# Substitutions in a minibinder against a TlpA family reductase

The target is a TlpA family protein disulfide reductase from Hyphomicrobiales.

Target sequence: MRTNNARRLAILALAGIGLSAAGGFYATRGASGNSACVAARQTAERLKPLATGEVAALRIVDDPAPAPNLVFFADGGAPKKLADFKGKTVLVNIWATWCIPCRQEMPALDKLAGSVDPSKFEVVPINVDQRNPDKPRAFLQEIGVKHLDYFYDQSVNVFQDLKASTTVEGLPISVLVGPDGCALGVINGPADWASADAAALVKAALQR

Starting binder: MDKFDELFKEVVGEPEDEEDERVYKILYKALKKIYEKNGGNLSPKEFKKLFYKNIPKFMSPEFLEEEEEEEEE

Folding the sequences together gives this model.
Amino acid sequence: MRTNNARRLAILALAGIGLSAAGGFYATRGASGNSACVAARQTAERLKPLATGEVAALRIVDDPAPAPNLVFFADGGAPKKLADFKGKTVLVNIWATWCIPCRQEMPALDKLAGSVDPSKFEVVPINVDQRNPDKPRAFLQEIGVKHLDYFYDQSVNVFQDLKASTTVEGLPISVLVGPDGCALGVINGPADWASADAAALVKAALQR
Amino acid sequence: MDKFDELFKEVVGEPEDEEDERVYKILYKALKKIYEKNGGNLSPKEFKKLFYKNIPKFMSPEFLEEEEEEEEE
Repeated sequence: MRTNNARRLAILALAGIGLSAAGGFYATRGASGNSACVAARQTAERLKPLATGEVAALRIVDDPAPAPNLVFFADGGAPKKLADFKGKTVLVNIWATWCIPCRQEMPALDKLAGSVDPSKFEVVPINVDQRNPDKPRAFLQEIGVKHLDYFYDQSVNVFQDLKASTTVEGLPISVLVGPDGCALGVINGPADWASADAAALVKAALQR
Repeated sequence: MDKFDELFKEVVGEPEDEEDERVYKILYKALKKIYEKNGGNLSPKEFKKLFYKNIPKFMSPEFLEEEEEEEEE
């Protein structure tokens, strides 16, 4: 019996409304907020009443801060960074083919991506399968996605980077990021991204 | 067929390959325990909410790597 790799169940009991931004600071006067994300704070306030129904699990950030600059690859191996998407609102989605709820939500993510102007909004699904690099592509082809580009990170560092910056339980994990690169909200687990609730939330995120 | 088994098949689905079978076995055990703790007798909609609420913690890269081929007894 080998016990060197102890089981790691990152079971976090989620309590109410208490959002723990890294380095919480209760003084709110002057520059107590994140100065790079002032516009994102206004956006987040608009989103809070819309994180309901099918998107109720989306946790809107009270004091937005820059999202981690995730590093990954586009189809064909071109390097990408989350910063490359500044100017658009993006929904980052970390997924894998072995993640059953990830597969179940993928058609809804494709529908959402197709329902919004691609110059303003993008769904960025980043695959983290470490084996059989053709399996994720085959899956996307089989379900007939029309509006999603293929991105991947076989190192899985994108998952670790998110885990270092916010509460992450596992996959799927999605982060809504404003055009300034600031994180607006985080959801652990799947959602019906094709719902009217999701559409309303995304459209509100695009308002300036 | 057990009511849980019917709900699991309807909401979660069935495995397509060996990698899926491993994951489905883990999910089946975990969800059955949670289902029974919640009193059982859930509609498919209620079971789907239970599934989505609880499953991300079992869908982590670290967890699945450590559970691979462990406990064959």

All structures and changes in binding described here are computational predictions, with no laboratory measurement behind them.

## The target's Lys135 and Ile100

What does Glu19→Gln + Phe58→Met do to the starting binder, our first template?

Prediction: Binding is weaker, and the variant cannot be placed reliably. Glu19, in helix 2, forms a salt bridge with target Lys135 that uncharged glutamine cannot keep. Phe58 has no steady target contact but might support helix 3.

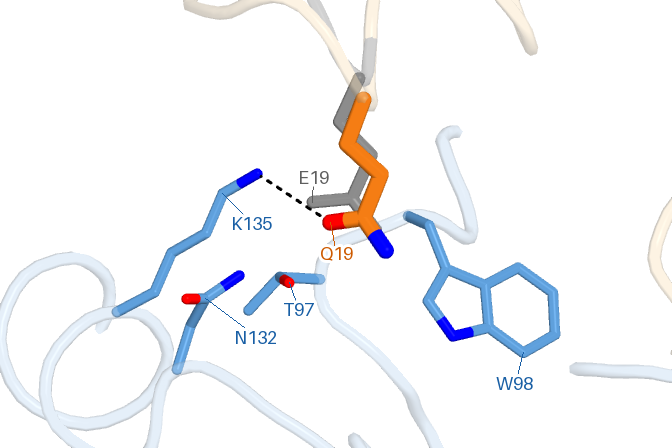
Glu19→Gln near target Trp98 and Lys135, with the old side chain gray, the new one orange and target residues blue. Here and below, any dashes link polar atoms that lie close in one sampled model; the text counts only contacts that most of the models share.

How does Phe51→Arg + Phe63→Met compare?

Prediction: The pair is deleterious, leaving the pose uncertain. Phe51, in helix 3, grazes target Ile100, Pro101 and Gln104, a largely nonpolar patch that may not welcome a charge. Phe63 has no lasting target contact.

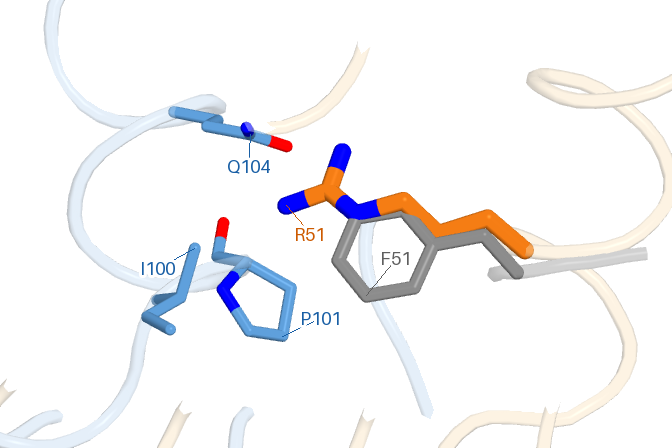
Phe51→Arg, laid onto the template's pose, near target Ile100, Pro101 and Gln104.

## The binder's loops

What follows from Tyr28→Arg + Met59→Trp?

Prediction: Binding weakens, with no dependable pose. Met59, in the loop after helix 3, nestles against target Cys99, Pro101 and Leu171, and shares a backbone hydrogen bond with Leu171. Tryptophan may be too bulky here, although Tyr28, outside the interface, also changes.

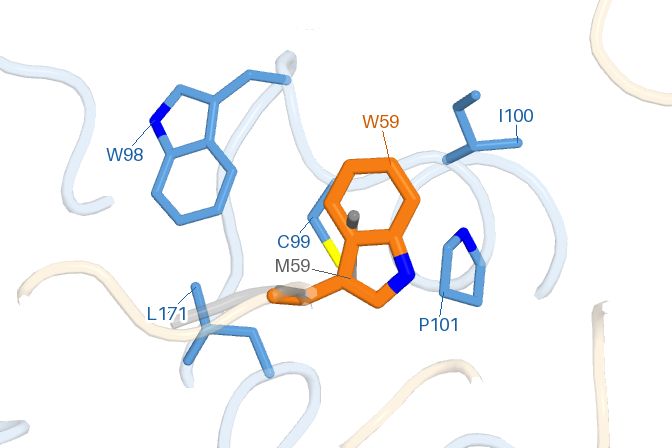
Met59→Trp near target Cys99, Pro101 and Leu171.

And Met59→Val + Glu66→Asp?

Prediction: This too is deleterious, and the docking is unresolved. Short, branched valine probably cannot reach as far as methionine. Glu66, in helix 4, has no steady contact to lose.

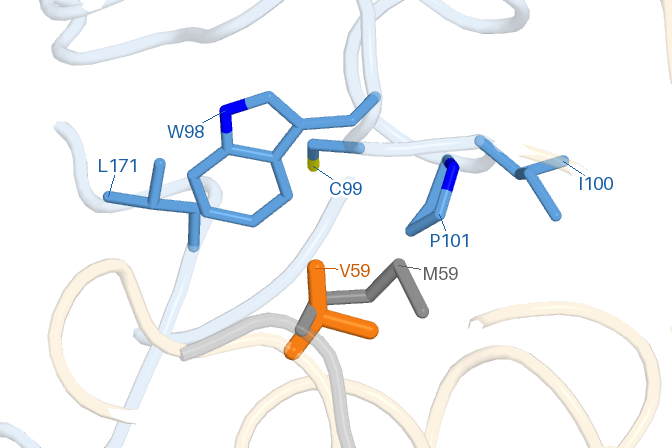
Met59→Val near target Cys99, Pro101 and Leu171.

What about Gly13→Ser + Tyr28→Arg?

Prediction: The variant binds more weakly and has no trustworthy pose. Neither original residue steadily touches the target, so contacts offer no explanation. The loop may need glycine's flexibility, or helix 2 its tyrosine.

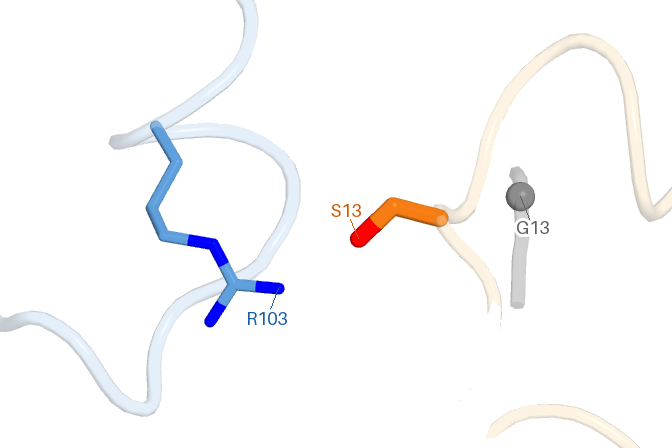
Gly13→Ser, laid onto the template's pose, near target Arg103.

How does the binder take Pro56→Lys + Met59→Gln?

Prediction: The effect is about neutral, and the template stays. Gln59 keeps the packing with target Cys99 and Pro101 and the backbone bond to Leu171, and adds a hydrogen bond to Ile100's backbone. Position 56 shifts from target Gly189 to Asn188, while binder Val12 loses its backbone bond to target Gln104. Glutamine's slender, methionine-like shape may be what tryptophan and valine lack.

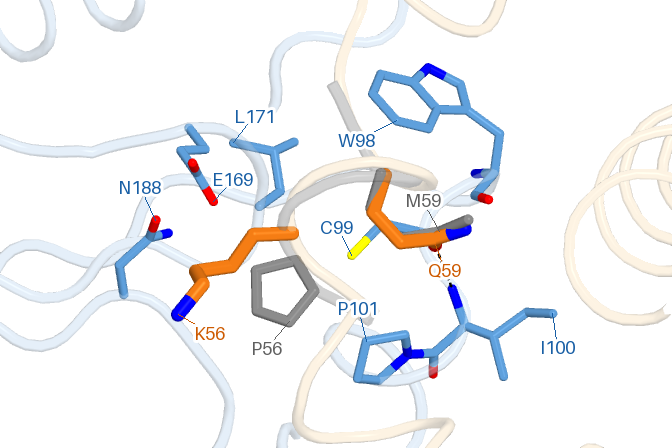
Met59→Gln + Pro56→Lys near target Cys99, Ile100, Pro101, Leu171 and Asn188.

## From helix 2 to helix 4

What happens with Asp20→Arg + Leu27→Gln, both in helix 2?

Prediction: Binding is weaker, and no clear pose emerges. Asp20 pairs with target Arg103, which would likely repel another arginine. Leu27 rests on target Ile100, a poor partner for polar glutamine. Either could be responsible.

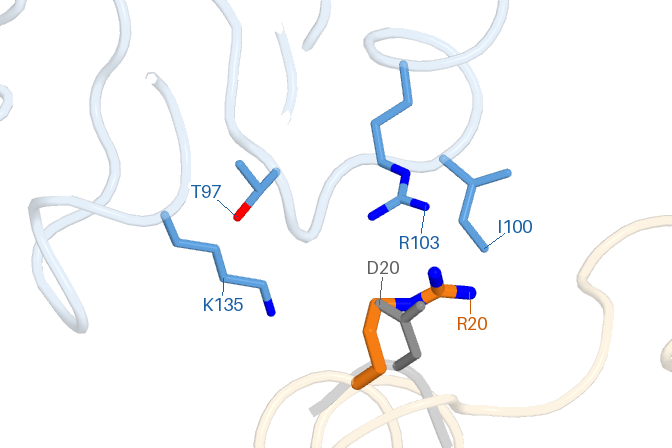
Asp20→Arg near target Arg103 and Lys135.

What comes of Ser60→Thr + Glu66→Thr?

Prediction: The pair is strongly beneficial and becomes the template. Like serine, Thr60 only brushes target Trp98, Phe159, Glu169 and Gly170, and position 66 still has no steady contact. Elsewhere, binder Phe51 gains packing on target Ile100, and Lys57 on Glu169. Binder Val12 leaves Ile100, and Glu62 loses its salt bridge to target Lys163. The loop may settle differently, but these contacts do not readily explain so large a gain.

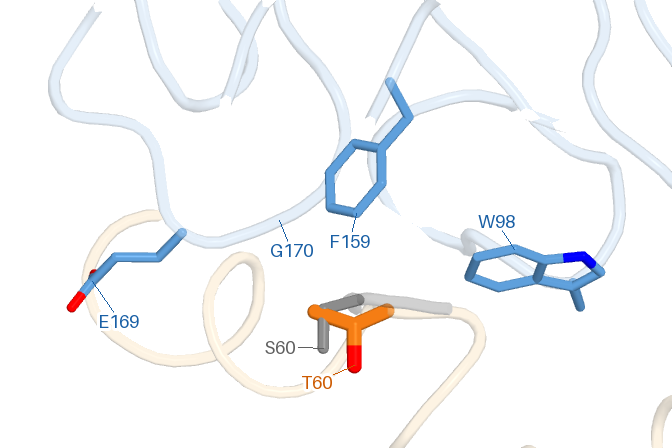
Ser60→Thr near target Trp98, Phe159, Glu169 and Gly170.

Does Tyr52→Met + Leu64→Ile improve on this template?

Prediction: No, binding weakens. Tyr52, in helix 3, lies against target Pro101 and Pro190 and hydrogen-bonds to Gln104; methionine retains only Pro190. Ile64 meets target Trp98, as leucine does. Among other shifts, binder Glu19 loses target Lys135 while Glu62 regains Lys163. The missing polar tip at 52 plausibly matters.

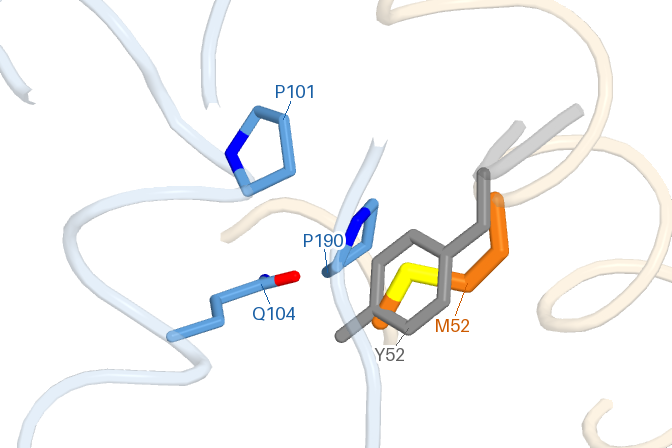
Tyr52→Met near target Pro101, Gln104 and Pro190.

## The charged edges and the nonpolar centre

What is the effect of Glu16→Asp + Glu68→Asp?

Prediction: It is deleterious. Both side chains keep their charge but shorten. Position 16 escapes a like charge, target Glu142, but position 68 loses a salt bridge to target Arg131. Binder Phe51 and Lys57 also slip off target Pro101 and Glu169, respectively. These losses seem to outweigh the relief.

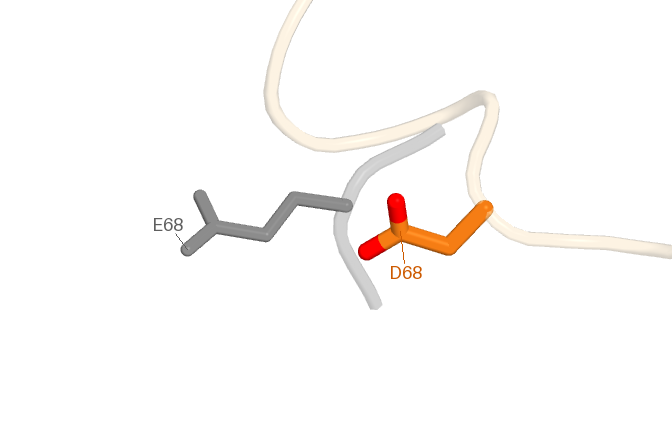
Glu68→Asp, with the old binder laid onto the new pose and no target residue close enough to draw.

Where does Asp17→Arg + Tyr52→Ala lead?

Prediction: Binding is much weaker, and the binder's placement is in doubt. Loop residue Asp17 pairs with target Lys135, so arginine would turn attraction into repulsion. Alanine, meanwhile, removes the ring that lies against two target prolines and the hydroxyl that reaches Gln104.

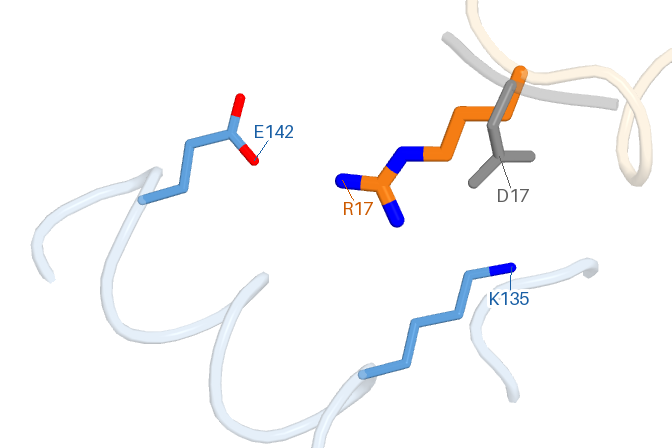
Asp17→Arg near target Lys135 and Glu142.

How does helix 2 respond to Tyr24→Trp + Leu27→Gln?

Prediction: The pair is strongly deleterious, without a reliable pose. Tyr24 and Leu27 both cover target Ile100. A larger ring and a polar amide may spoil that hydrophobic fit. Both variants carrying Gln27 fare worse, though neither isolates it.

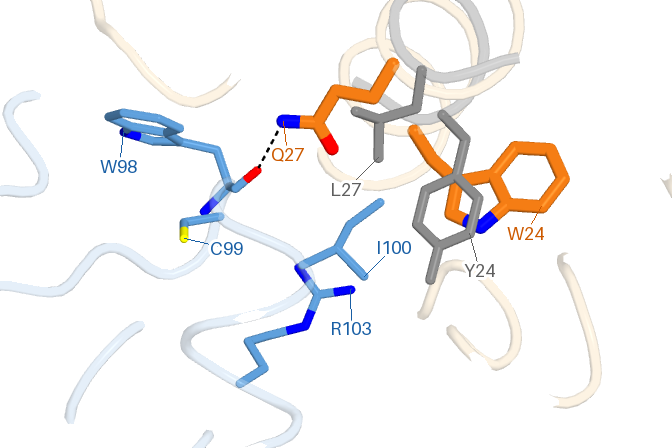
Tyr24→Trp + Leu27→Gln near target Trp98, Ile100 and Arg103.

What do we expect from Val23→Trp + Pro56→Tyr?

Prediction: Weaker binding. Tyr56 keeps proline's contact with target Gly189, adds Asn188 and Glu169, and hydrogen-bonds to the latter. However, Trp23 retains only target Trp98, whereas valine also touches Ile100. Binder Phe51 leaves Ile100 too, and Asp20 loses a salt bridge to target Lys135. Covering Ile100 may matter more than the new contacts.

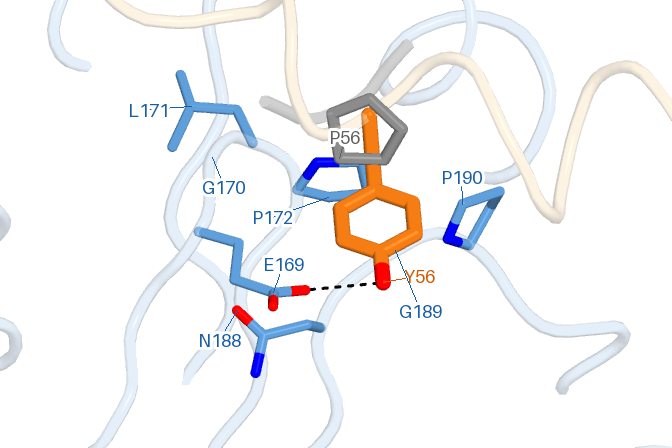
Pro56→Tyr near target Glu169, Asn188 and Gly189.

And Asp17→Leu + Glu68→Tyr?

Prediction: Binding drops sharply. Leu17 merely skims target Lys135, and Tyr68 makes no steady contact, so the salt bridges from these positions to target Lys135 and Arg131 both vanish. Binder Phe51 also comes off target Ile100. Losing both charge pairs is a likely cause.

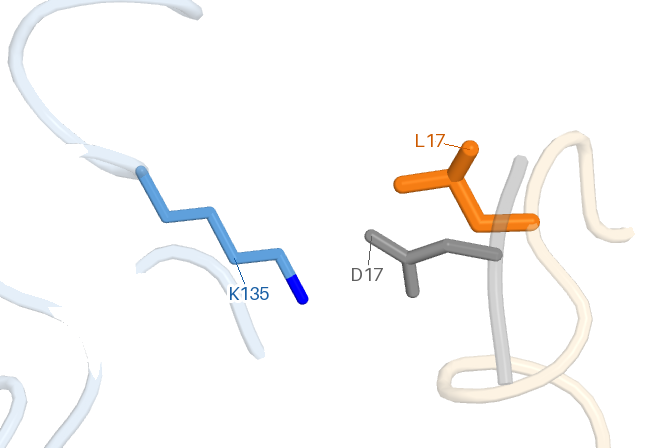
Asp17→Leu near target Lys135.

## Helices 3 and 4, and the target's Arg103

How does Phe51→Gln + Glu62→Tyr fare?

Prediction: It is highly deleterious, and the model cannot settle on a pose. In this template, Phe51 sits on target Ile100 and Pro101, and Glu62 hydrogen-bonds to target Gln160. Both interactions are at risk. As with arginine, removing the ring at 51 may be costly.

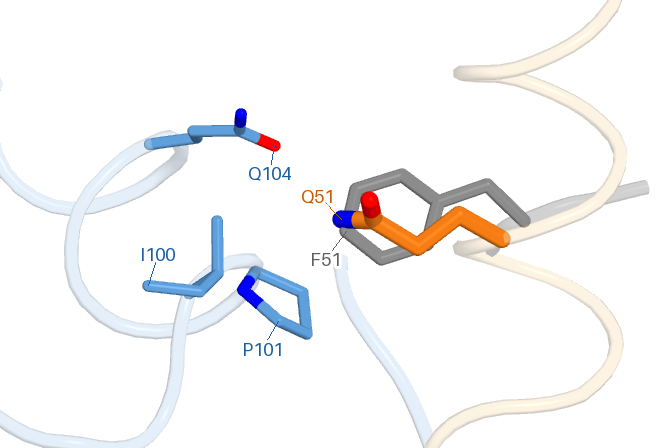
Phe51→Gln near target Ile100, Pro101 and Gln104.

What about the adjacent pair Phe51→Tyr + Tyr52→Arg?

Prediction: Binding is stronger, making this the new template. Tyr51 keeps a ring and trades phenylalanine's packing for the hydrogen bond to target Gln104 that Tyr52 had supplied. Arg52 stays against target Pro190 and adds a salt bridge to target Glu54. The two substitutions appear complementary, despite losing the backbone bond from binder Val11 to Gln104 and the bridge from Asp20 to target Lys135.

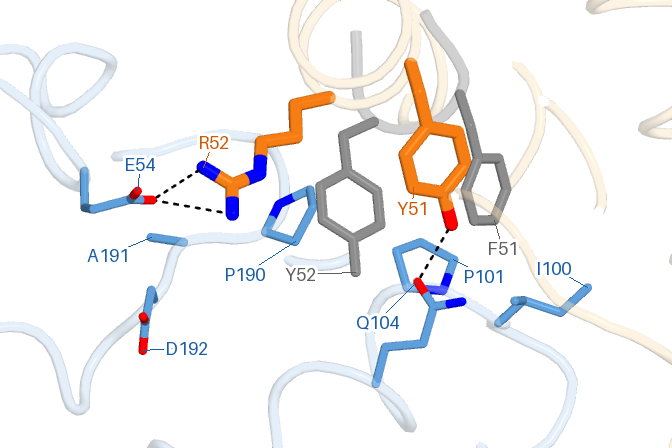
Phe51→Tyr + Tyr52→Arg near target Glu54, Gln104 and Pro190.

What does Asp20→Asn + Arg52→Ile do?

Prediction: It weakens binding. Ile52 still touches target Pro190 but cannot pair with target Glu54. Asn20 gives up the salt bridge to target Arg103 for only glancing contacts, and binder Leu27 loses target Ile100. Two charge pairs disappear with little apparent compensation.

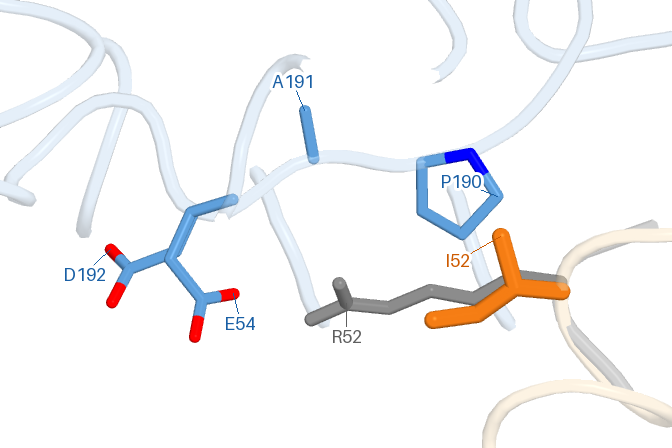
Arg52→Ile near target Glu54 and Pro190.

What is the result of Asp20→Leu + Glu73→Gln?

Prediction: The pair is beneficial and is carried forward. Leu20 packs against target Arg103, while binder Glu16 takes over the salt bridge to that arginine. Position 73, at the C-terminus, has no steady contact before or after. Unlike asparagine, leucine may offer useful nonpolar packing while a neighbour satisfies the charge, though its effect is not isolated.

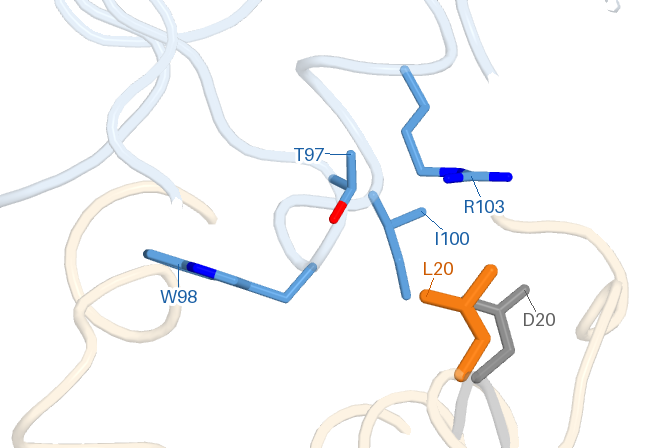
Asp20→Leu near target Ile100 and Arg103.

## The whole interface

The best design carries Asp20→Leu + Phe51→Tyr + Tyr52→Arg + Ser60→Thr + Glu66→Thr + Glu73→Gln. Its interface is modelled with confidence, and its predicted binding is much stronger than the starting binder's.

Final binder: MDKFDELFKEVVGEPEDEELERVYKILYKALKKIYEKNGGNLSPKEFKKLYRKNIPKFMTPEFLETEEEEEEQ

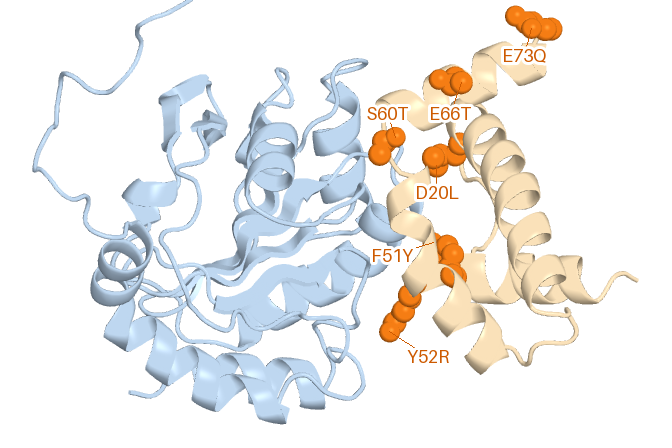
The final complex, with the target pale blue, the binder pale orange and the side chains that differ from the start as orange spheres.

The predictions favor a nonpolar centre, with binder Val23, Tyr24 and Leu27 on target Ile100, Ile55 on Pro101 and Pro190, and Pro61 and Leu64 on Trp98. Binder position 59, whose backbone bonds to target Leu171, suits a long, unbranched side chain such as methionine or glutamine. The threonines at 60 and 66 are favored as a pair, for unclear reasons.

Around that centre, the predictions favor acids at binder positions 17 and 19 for target Lys135, Glu16 with Leu20 for Arg103, Tyr51 for Gln104, and Arg52 for Glu54 and Pro190. Keeping Glu68 also looks prudent. Since every variant changes two residues, the cautions are inferences: avoid positive charges facing target Lys135 or Arg103, loss of the ring at 51, bulky or short branched residues at 59, and substitutions that uncover target Ile100.